# Fitting a minibinder to a glutaredoxin surface

How can a small helical protein grip a surface that mixes exposed loop backbone, aromatic rings and charges of both signs? Every polar group it covers gives up water and needs a partner in return, while nonpolar groups need a close fit. That is the problem posed by this site on a glutaredoxin family protein from Betaproteobacteria.

Target sequence: MTLTLLTRAYCHLCEEMRDALAPIAAAHGAAVVEVDVDADAALEARWGDLVPVLLLGDPACGVEVCHYVLDRGRAEAVLRADRLAGGAEIR

Starting minibinder, 94 residues: QSRVERFRRLIRAVREGRAAEALRELARLLGEESEEMRREVLLMAELYERGGISEEEFKEAISRLWDIGIESKIFTPPDRKAFREFVKALRDLQ

A model of the two together, with the target as the first chain:
């Protein structure tokens, strides 16, 4: 299961989210893929005001978990739900 | 003149080697919202004017500018996009 962290260079909020996320992702066996929004015009247009962004899934169709500051509760909840239900959100 | 056009002018100044001048103009704009933001950006302008900005000072300046874009209450979405382009132009000097 993959989390995507949208970041940009020289961004200490991005560093903070990365650092906070790492132990949570490790505890759940989730891979974290970092993507530089400034390397992709579509991502920059879509997400540039919200960086850093944590997505569940890939950048093209991933669901936003949180932005700016890691929401640990939401991150853990989506990771638990994904393990149990194959990634479906609870409705 | 819209803020978008103002930011385009600032970007040109940065590319022409006038980063300190551009940062002082940015500080005036931000001062309409926050004296703290104004002072922070004026400090950045001084660092660029003196020359020899350290890698750590550069990293901190760019990081703070990204935060200012998030915190500003007066920027519209087009303003925020133009501001991000300005920050990238400044970042690209290094």
């Amino acid at each position: 299961m993959t989390l995507t962290l949208l970041t940009r260079a020289y961004c200490h909020l991005c560093e903070e989210m990365r650092d906070a996320l790492a132990p949570i992702a490790a505890a759940h066996g989730a891979a974290v893929v970092e993507v530089d929004v400034d390397a992709d015009a579509a991502l920059e247009a879509r997400w540039g005001d919200l960086v850093p962004v944590l997505l569940l899934g890939d950048p093209a169709c991933g669901v936003e978990v949180c932005h700016y500051v890691l929401d640990r509760g939401r991150a853990e909840a989506v990771l638990r739900a994904d393990r149990l239900a194959g990634g479906a959100e609870i409705r | 003149q819209s803020r978008v056009e103002r930011f385009r002018r600032l970007i040109r100044a940065v590319r022409e080697g006038r980063a300190a001048e551009a940062l002082r103009e940015l500080a005036r704009l931000l001062g309409e919202e926050s004296e703290e933001m104004r002072r922070e950006v004026l400090l950045m302008a001084e660092l660029y004017e003196r020359g020899g900005i350290s890698e750590e000072e550069f990293k901190e300046a760019i990081s703070r500018l990204w935060d200012i874009g998030i915190e500003s209450k007066i920027f519209t979405p087009p303003d925020r996009k133009a501001f991000r382009e300005f920050v990238k132009a400044l970042r690209d000097l290094q």

All structures and outcomes here are computed predictions, and none has been tested in the laboratory. Each design makes one or more swaps in the incumbent, the best binder so far, and is compared with it. Target residues are always marked as such; all others belong to the binder.

## Design 1

Q: What does W66Q do in helix 4 of the starting binder?

A: The modelled interface deteriorates sharply. W66 rests against target R8 and C11 and hydrogen-bonds to the backbone of target A9 and Y10. With glutamine, the binder has no reliable placement. Glutamine can also donate hydrogen bonds, so the missing ingredient is probably the size and shape of the indole ring.

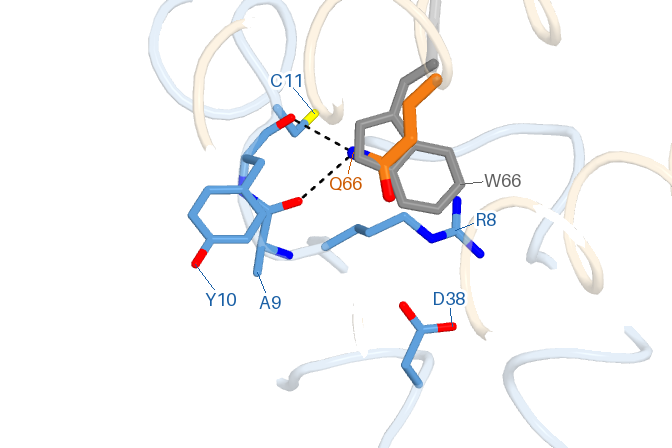
W66Q beside target R8, A9, Y10 and C11, with the old side chain gray, the new one orange and target residues blue. Here and below, any dashes link polar atoms that lie close in one sampled model; the text counts only contacts that most of the models share.

## Design 2

Q: How does R80A, in helix 5, fare?

A: It is strongly disfavored by the calculation. R80 lies against target D49 and forms a salt bridge with it. Alanine has neither the reach nor the charge, which may be why the binder's position becomes uncertain.

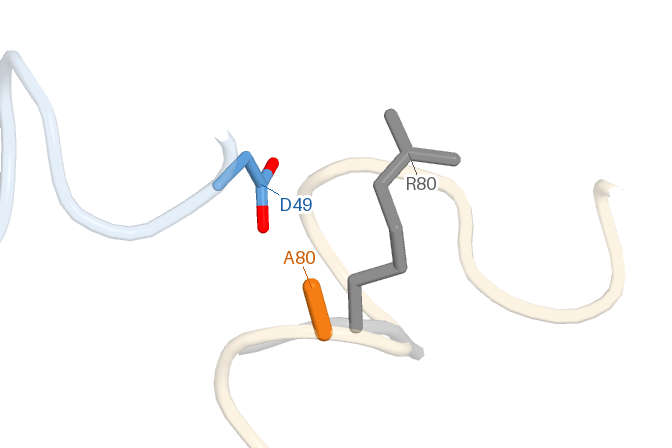
R80A laid onto the earlier design's pose, near target D49.

## Design 3

Q: What happens when D67E lengthens an acidic side chain in helix 4?

A: The modelled interface improves, and this design becomes the incumbent. D67 only grazes target L13, whereas E67 settles against it, and K59 gains contact with target H12. The extra methylene plausibly reaches the leucine while preserving the charge.

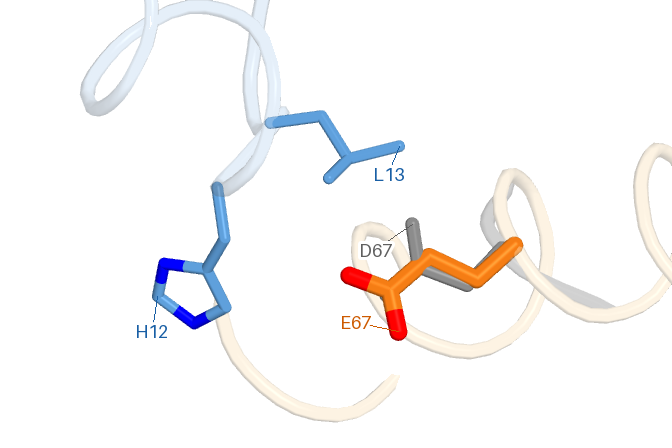
D67E with target H12 and L13.

## Design 4

Q: What comes of L29I, in helix 2?

A: The binder is more likely to bind, by the model, so L29I joins D67E in the incumbent. Neither leucine nor isoleucine makes steady contact with the target here, and the contacts do not explain the gain.

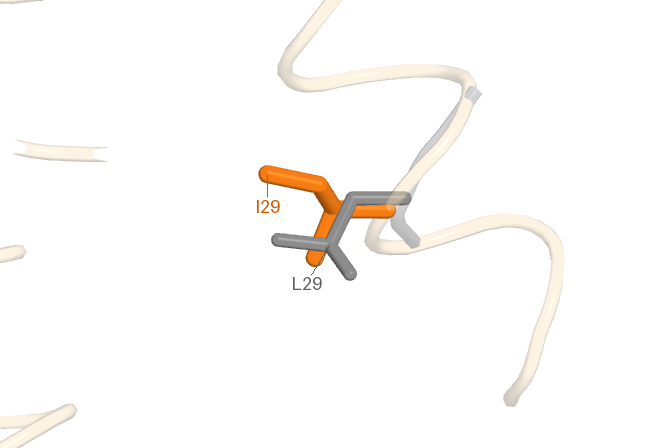
L29I, with no target residue close enough to be drawn.

## Design 5

Q: How does helix 4 take K59I/E67M/I70K?

A: The calculation heavily disfavors the combination and finds no dependable arrangement. In the incumbent, K59 touches target Y10 and H12 and pairs with target E15, E67 meets target L13, and I70 leans on target Y68. The swaps remove a salt-bridging charge and put a new charge at a nonpolar contact. Either could hurt, but this design cannot separate the effects.

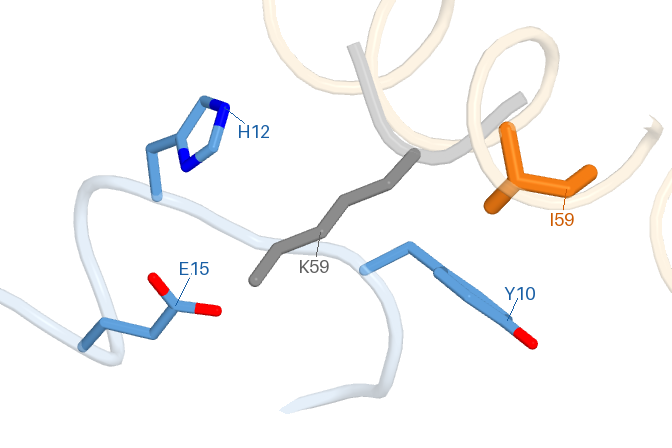
K59I laid onto the earlier design's pose, near target Y10, H12 and E15.

## Design 6

Q: What does W66Q do with D67E/L29I in place?

A: Again the modelled interface deteriorates severely. Tryptophan's contacts along target R8 through C11 give way to an unsettled complex, suggesting that the carried swaps cannot compensate for losing the ring.

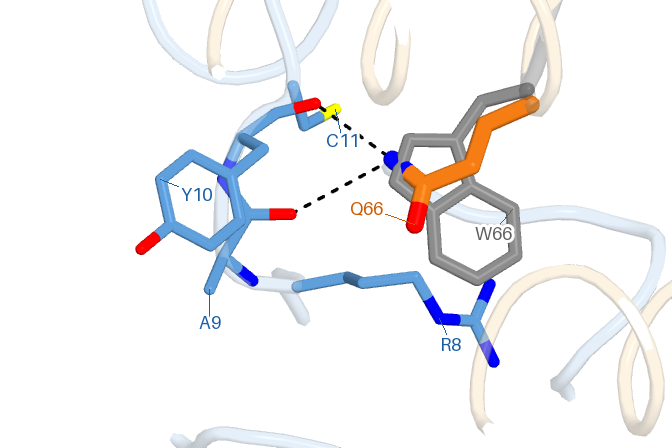
W66Q with target R8, A9, Y10 and C11.

## Design 7

Q: What is the effect of I62V/K88R/R91H, across helices 4 and 5?

A: By the model, this design is far less likely to bind, and its placement is unclear. In the incumbent, I62 and R91 touch target Y10, K88 and R91 form salt bridges with target D38, and K88 also pairs with target E44. Valine is smaller, arginine reshapes the charged tip, and histidine is shorter and mostly neutral. Any of these could disturb the fit.

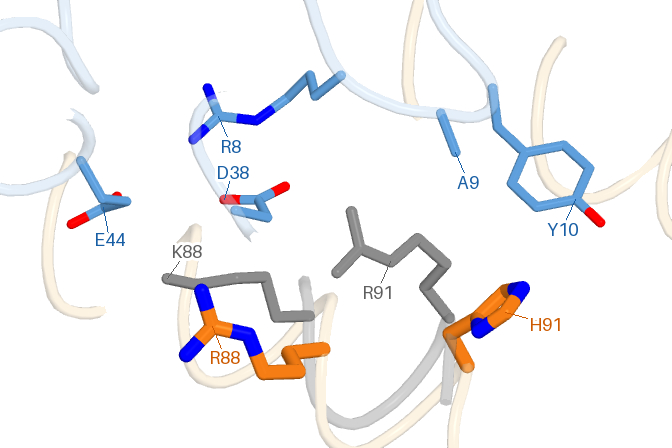
R91H and K88R laid onto the earlier design's pose, near target R8, Y10, D38 and E44.

## Design 8

Q: Where does E55W/I62M/I70V leave the binder?

A: It is strongly disfavored by the calculation. In the incumbent, E55 hydrogen-bonds to target Y10, while I62 and I70 sit against target Y10 and Y68 respectively. The variant finds no convincing position. All three new side chains are hydrophobic, so hydrophobicity alone seems insufficient beside these tyrosines.

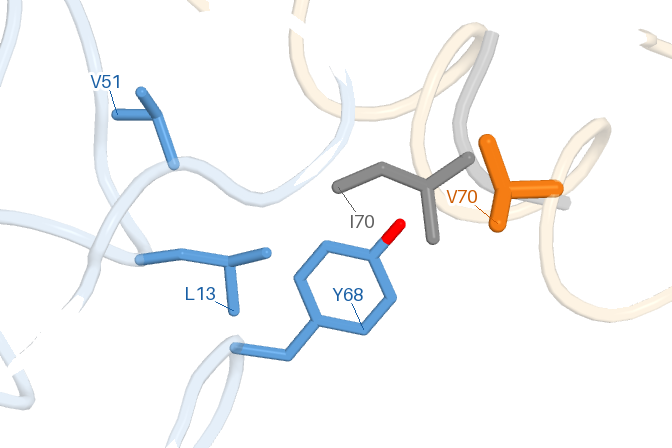
I70V laid onto the earlier design's pose, near target L13, V51 and Y68.

## Design 9

Q: How does F58H/S63N/I74R compare?

A: The modelled interface holds about level, and the incumbent stays. H58 keeps little of phenylalanine's contact with target Y10. S63 hydrogen-bonds to the backbone of target Y10, C11 and H12, whereas N63 retains only the bond and packing with target H12. Loop position 74 makes no lasting contact either way.

Elsewhere, R91 gains contact with target A9, while K59 and E60 stop resting on target H12 and E67 leaves target L13. The contacts do not readily explain why these losses cost so little.

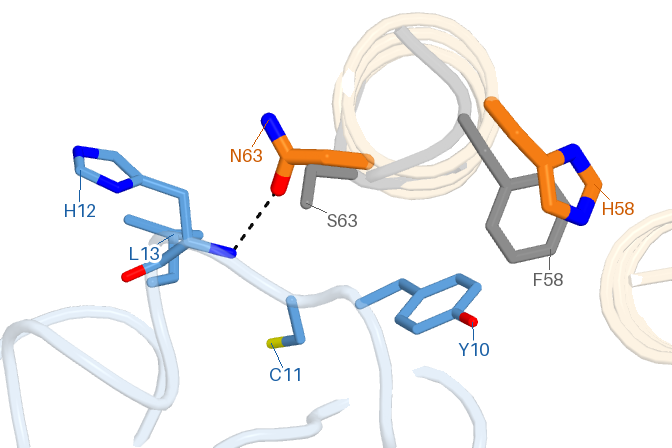
S63N and F58H with target Y10, C11, H12 and L13.

## Design 10

Q: What follows from S63W alone?

A: The modelled interface deteriorates. Tryptophan lies across target Y10, C11 and H12 but makes none of serine's backbone hydrogen bonds. K59 loses target H12 and its salt bridge to target E15, and E60 loses its hydrogen bond to target H12, although K81 gains a bridge to target E44. The bulky ring probably crowds a spot better suited to a compact polar group.

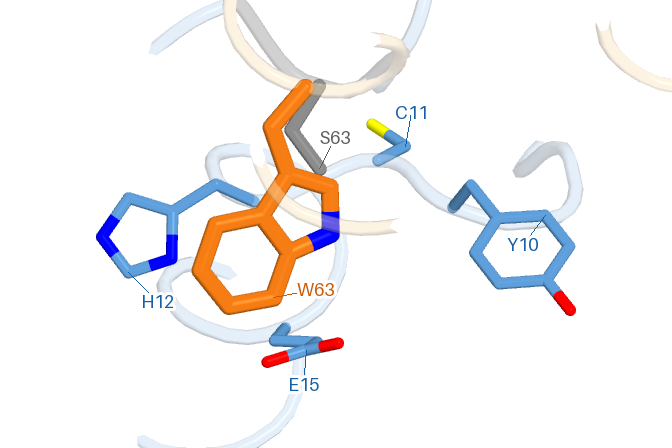
S63W with target Y10, C11, H12 and E15.

## Design 11

Q: How is the aromatic-to-aliphatic swap W66I judged?

A: The calculation disfavors it by a wide margin. I66 still touches target R8 and C11, but its side chain cannot hydrogen-bond to the backbone of target A9 or Y10. S63 gains a bond to target H12 but loses one to target C11, K59 leaves target H12, and K88 loses its bridge to target D38. Nonpolar contact alone apparently cannot replace the indole.

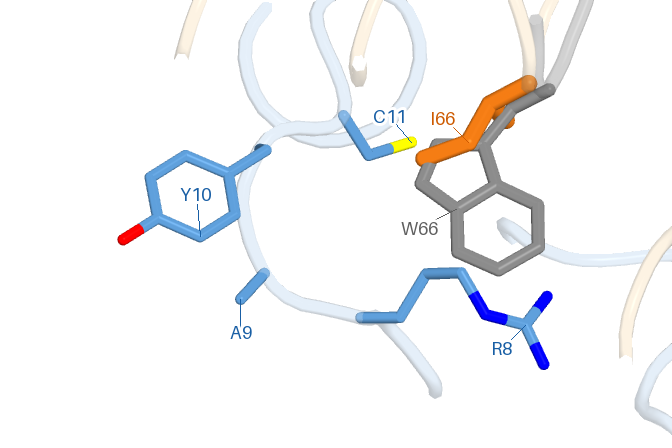
W66I with target R8, A9, Y10 and C11.

## Design 12

Q: What does R84S do in helix 5?

A: It makes the binder less likely to bind, by the model. R84 forms salt bridges with target E44 and D49 and lies over target G48, while serine merely brushes target D49. The swap also removes a positive charge near target R8, but any relief seems outweighed by the lost contacts.

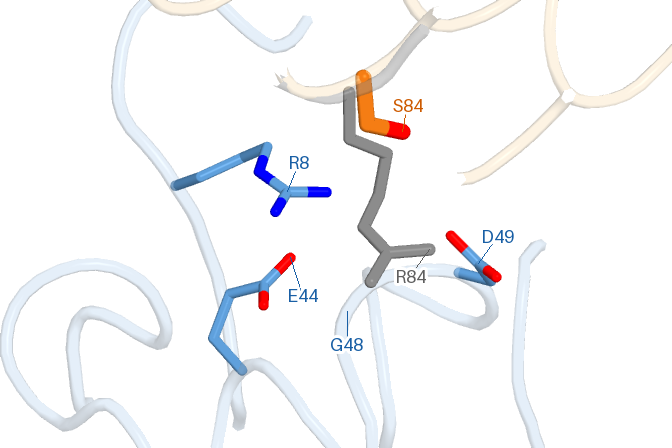
R84S with target R8, E44, G48 and D49.

## Design 13

Q: What is the result of K59M by itself?

A: The modelled interface deteriorates greatly, leaving no well-defined complex. Methionine approximates the long chain that lysine lays against target Y10 and H12, but cannot form its salt bridge with target E15. This suggests that the charge matters, consistent with design 5, which includes K59I.

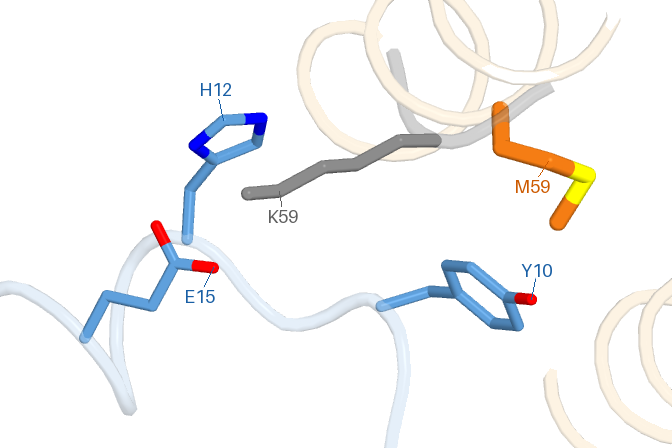
K59M with target Y10, H12 and E15.

## Design 14

Q: How does W66V turn out?

A: The binder is much less likely to bind, by the model, and cannot be placed with assurance. Valine is presumably too short to span target R8 and C11 as tryptophan does, and its side chain offers the intervening backbone no hydrogen bond.

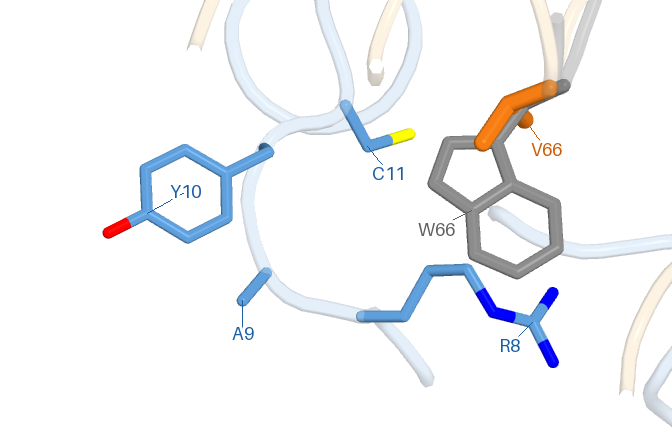
W66V with target R8, A9, Y10 and C11.

## Design 15

Q: What happens with E60D/I62P/I70L, all in helix 4?

A: The set is heavily disfavored by the calculation, and no clear binding mode emerges. In the incumbent, E60 touches and hydrogen-bonds to target H12, I62 meets target Y10, and I70 meets target Y68. Proline is a natural suspect because it disrupts helical hydrogen bonding, but its effect is not isolated.

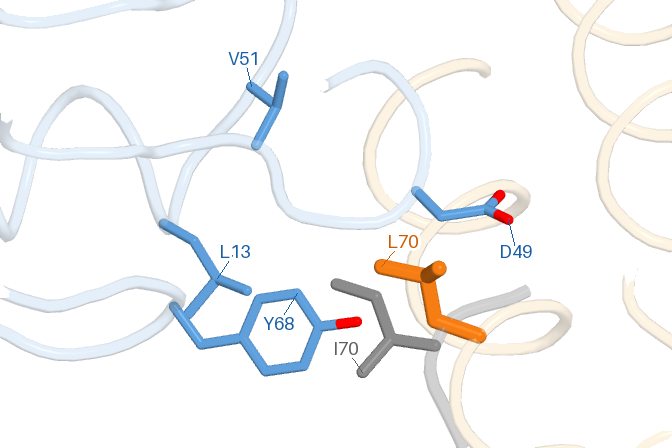
I70L laid onto the earlier design's pose, near target L13, D49, V51 and Y68.

## Design 16

Q: What does the calculation make of F58H/W66N/V87I?

A: It strongly disfavors the design. H58 and N66 only skim the target loop that F58 and W66 press against, and position 87 has no steady contact before or after. S63 loses its bonds to the backbone of target Y10 and C11, and K59 loses target H12. F58H is tolerated in design 9, while every single swap of W66 is costly, so W66N is the likeliest cause.

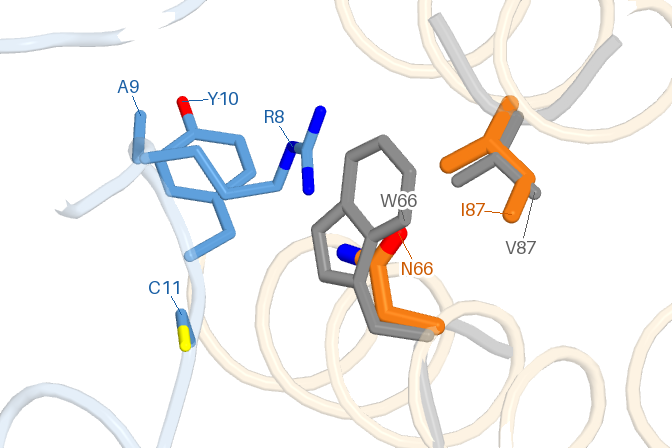
W66N and V87I with target R8, A9, Y10 and C11.

## Design 17

Q: How does R8E/E55M/F58S, in the binder's helices 1 and 4, fare?

A: The modelled interface improves, and all three swaps enter the incumbent. Binder position 8 has no steady target contact with either residue. M55 and S58 hardly reach target Y10, giving up a hydrogen bond and aromatic packing, and W66 loses its bond to target A9.

Meanwhile, R91 gains packing and a backbone hydrogen bond at target A9, and Q94 comes against target Y10. The binder may settle differently around this loop, but no single swap can be credited.

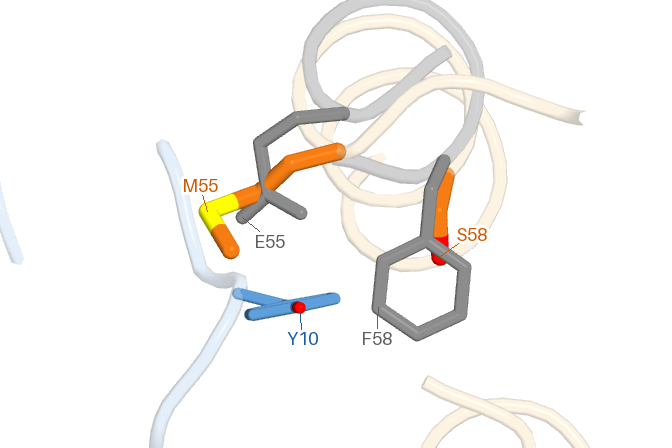
E55M and F58S with target Y10.

## Design 18

Q: What comes of E60D/I62T/R91N?

A: The design is far less likely to bind, by the model. D60 keeps the hydrogen bond to target H12, and T62 and N91 still touch target Y10. However, N91 lacks arginine's salt bridge to target D38 and its contacts with target A9. W66 regains its bond to target A9, while K88 loses its bridge to target E44 and its proximity to target R8. The losses point toward R91N, though the other swaps may contribute.

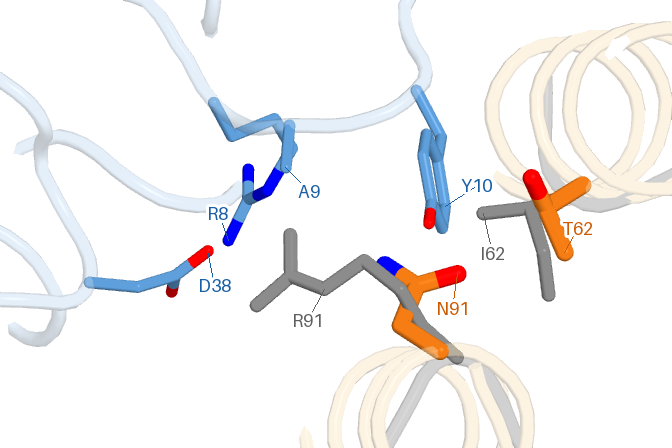
R91N and I62T with target R8, A9, Y10 and D38.

## The resulting binder

The best overall is design 17, which carries R8E/L29I/E55M/F58S/D67E. The calculation favors it greatly over the start and predicts its interface with confidence.

Final sequence: QSRVERFERLIRAVREGRAAEALRELARILGEESEEMRREVLLMAELYERGGISMEESKEAISRLWEIGIESKIFTPPDRKAFREFVKALRDLQ

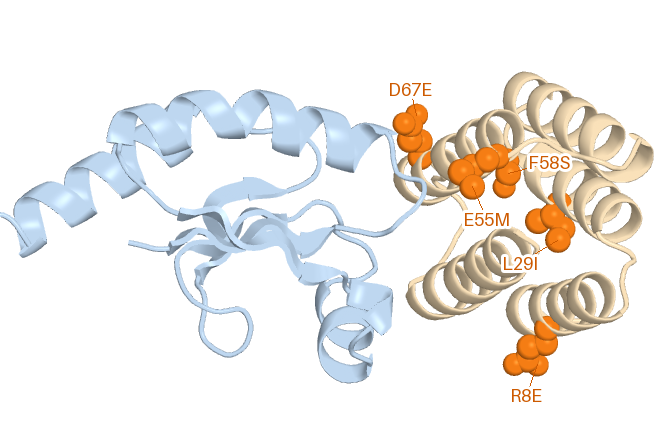
The whole final complex, with the target pale blue, the binder pale orange and side chains that differ from the start as orange spheres.

## What this target wants

The predictions favor a helix that meets the loop at target R8 through C11 with both packing and backbone hydrogen bonds. Tryptophan at 66 supplies both, and every replacement tried fares far worse. Position 63 suits a compact polar residue: serine, or asparagine in the one combination tried. Lysine is favored at 59, opposite target E15, and glutamate over aspartate at 67, beside target L13. I62 and I70 cover target Y10 and Y68, although the case for keeping them rests on combined swaps.

On helix 5, the predictions favor long, positive side chains facing target D38, E44 and D49, despite nearby target R8. Single swaps support R80 and R84, while the evidence for K88 and R91 is less direct. Positions 55 and 58 have room to vary, and isoleucine is favored over leucine at 29 for reasons the contacts do not reveal.

By the model, the changes to avoid are replacing the indole at 66, putting a bulky ring at 63, neutralizing 59, and trimming the basic side chains that reach the target's acidic patch.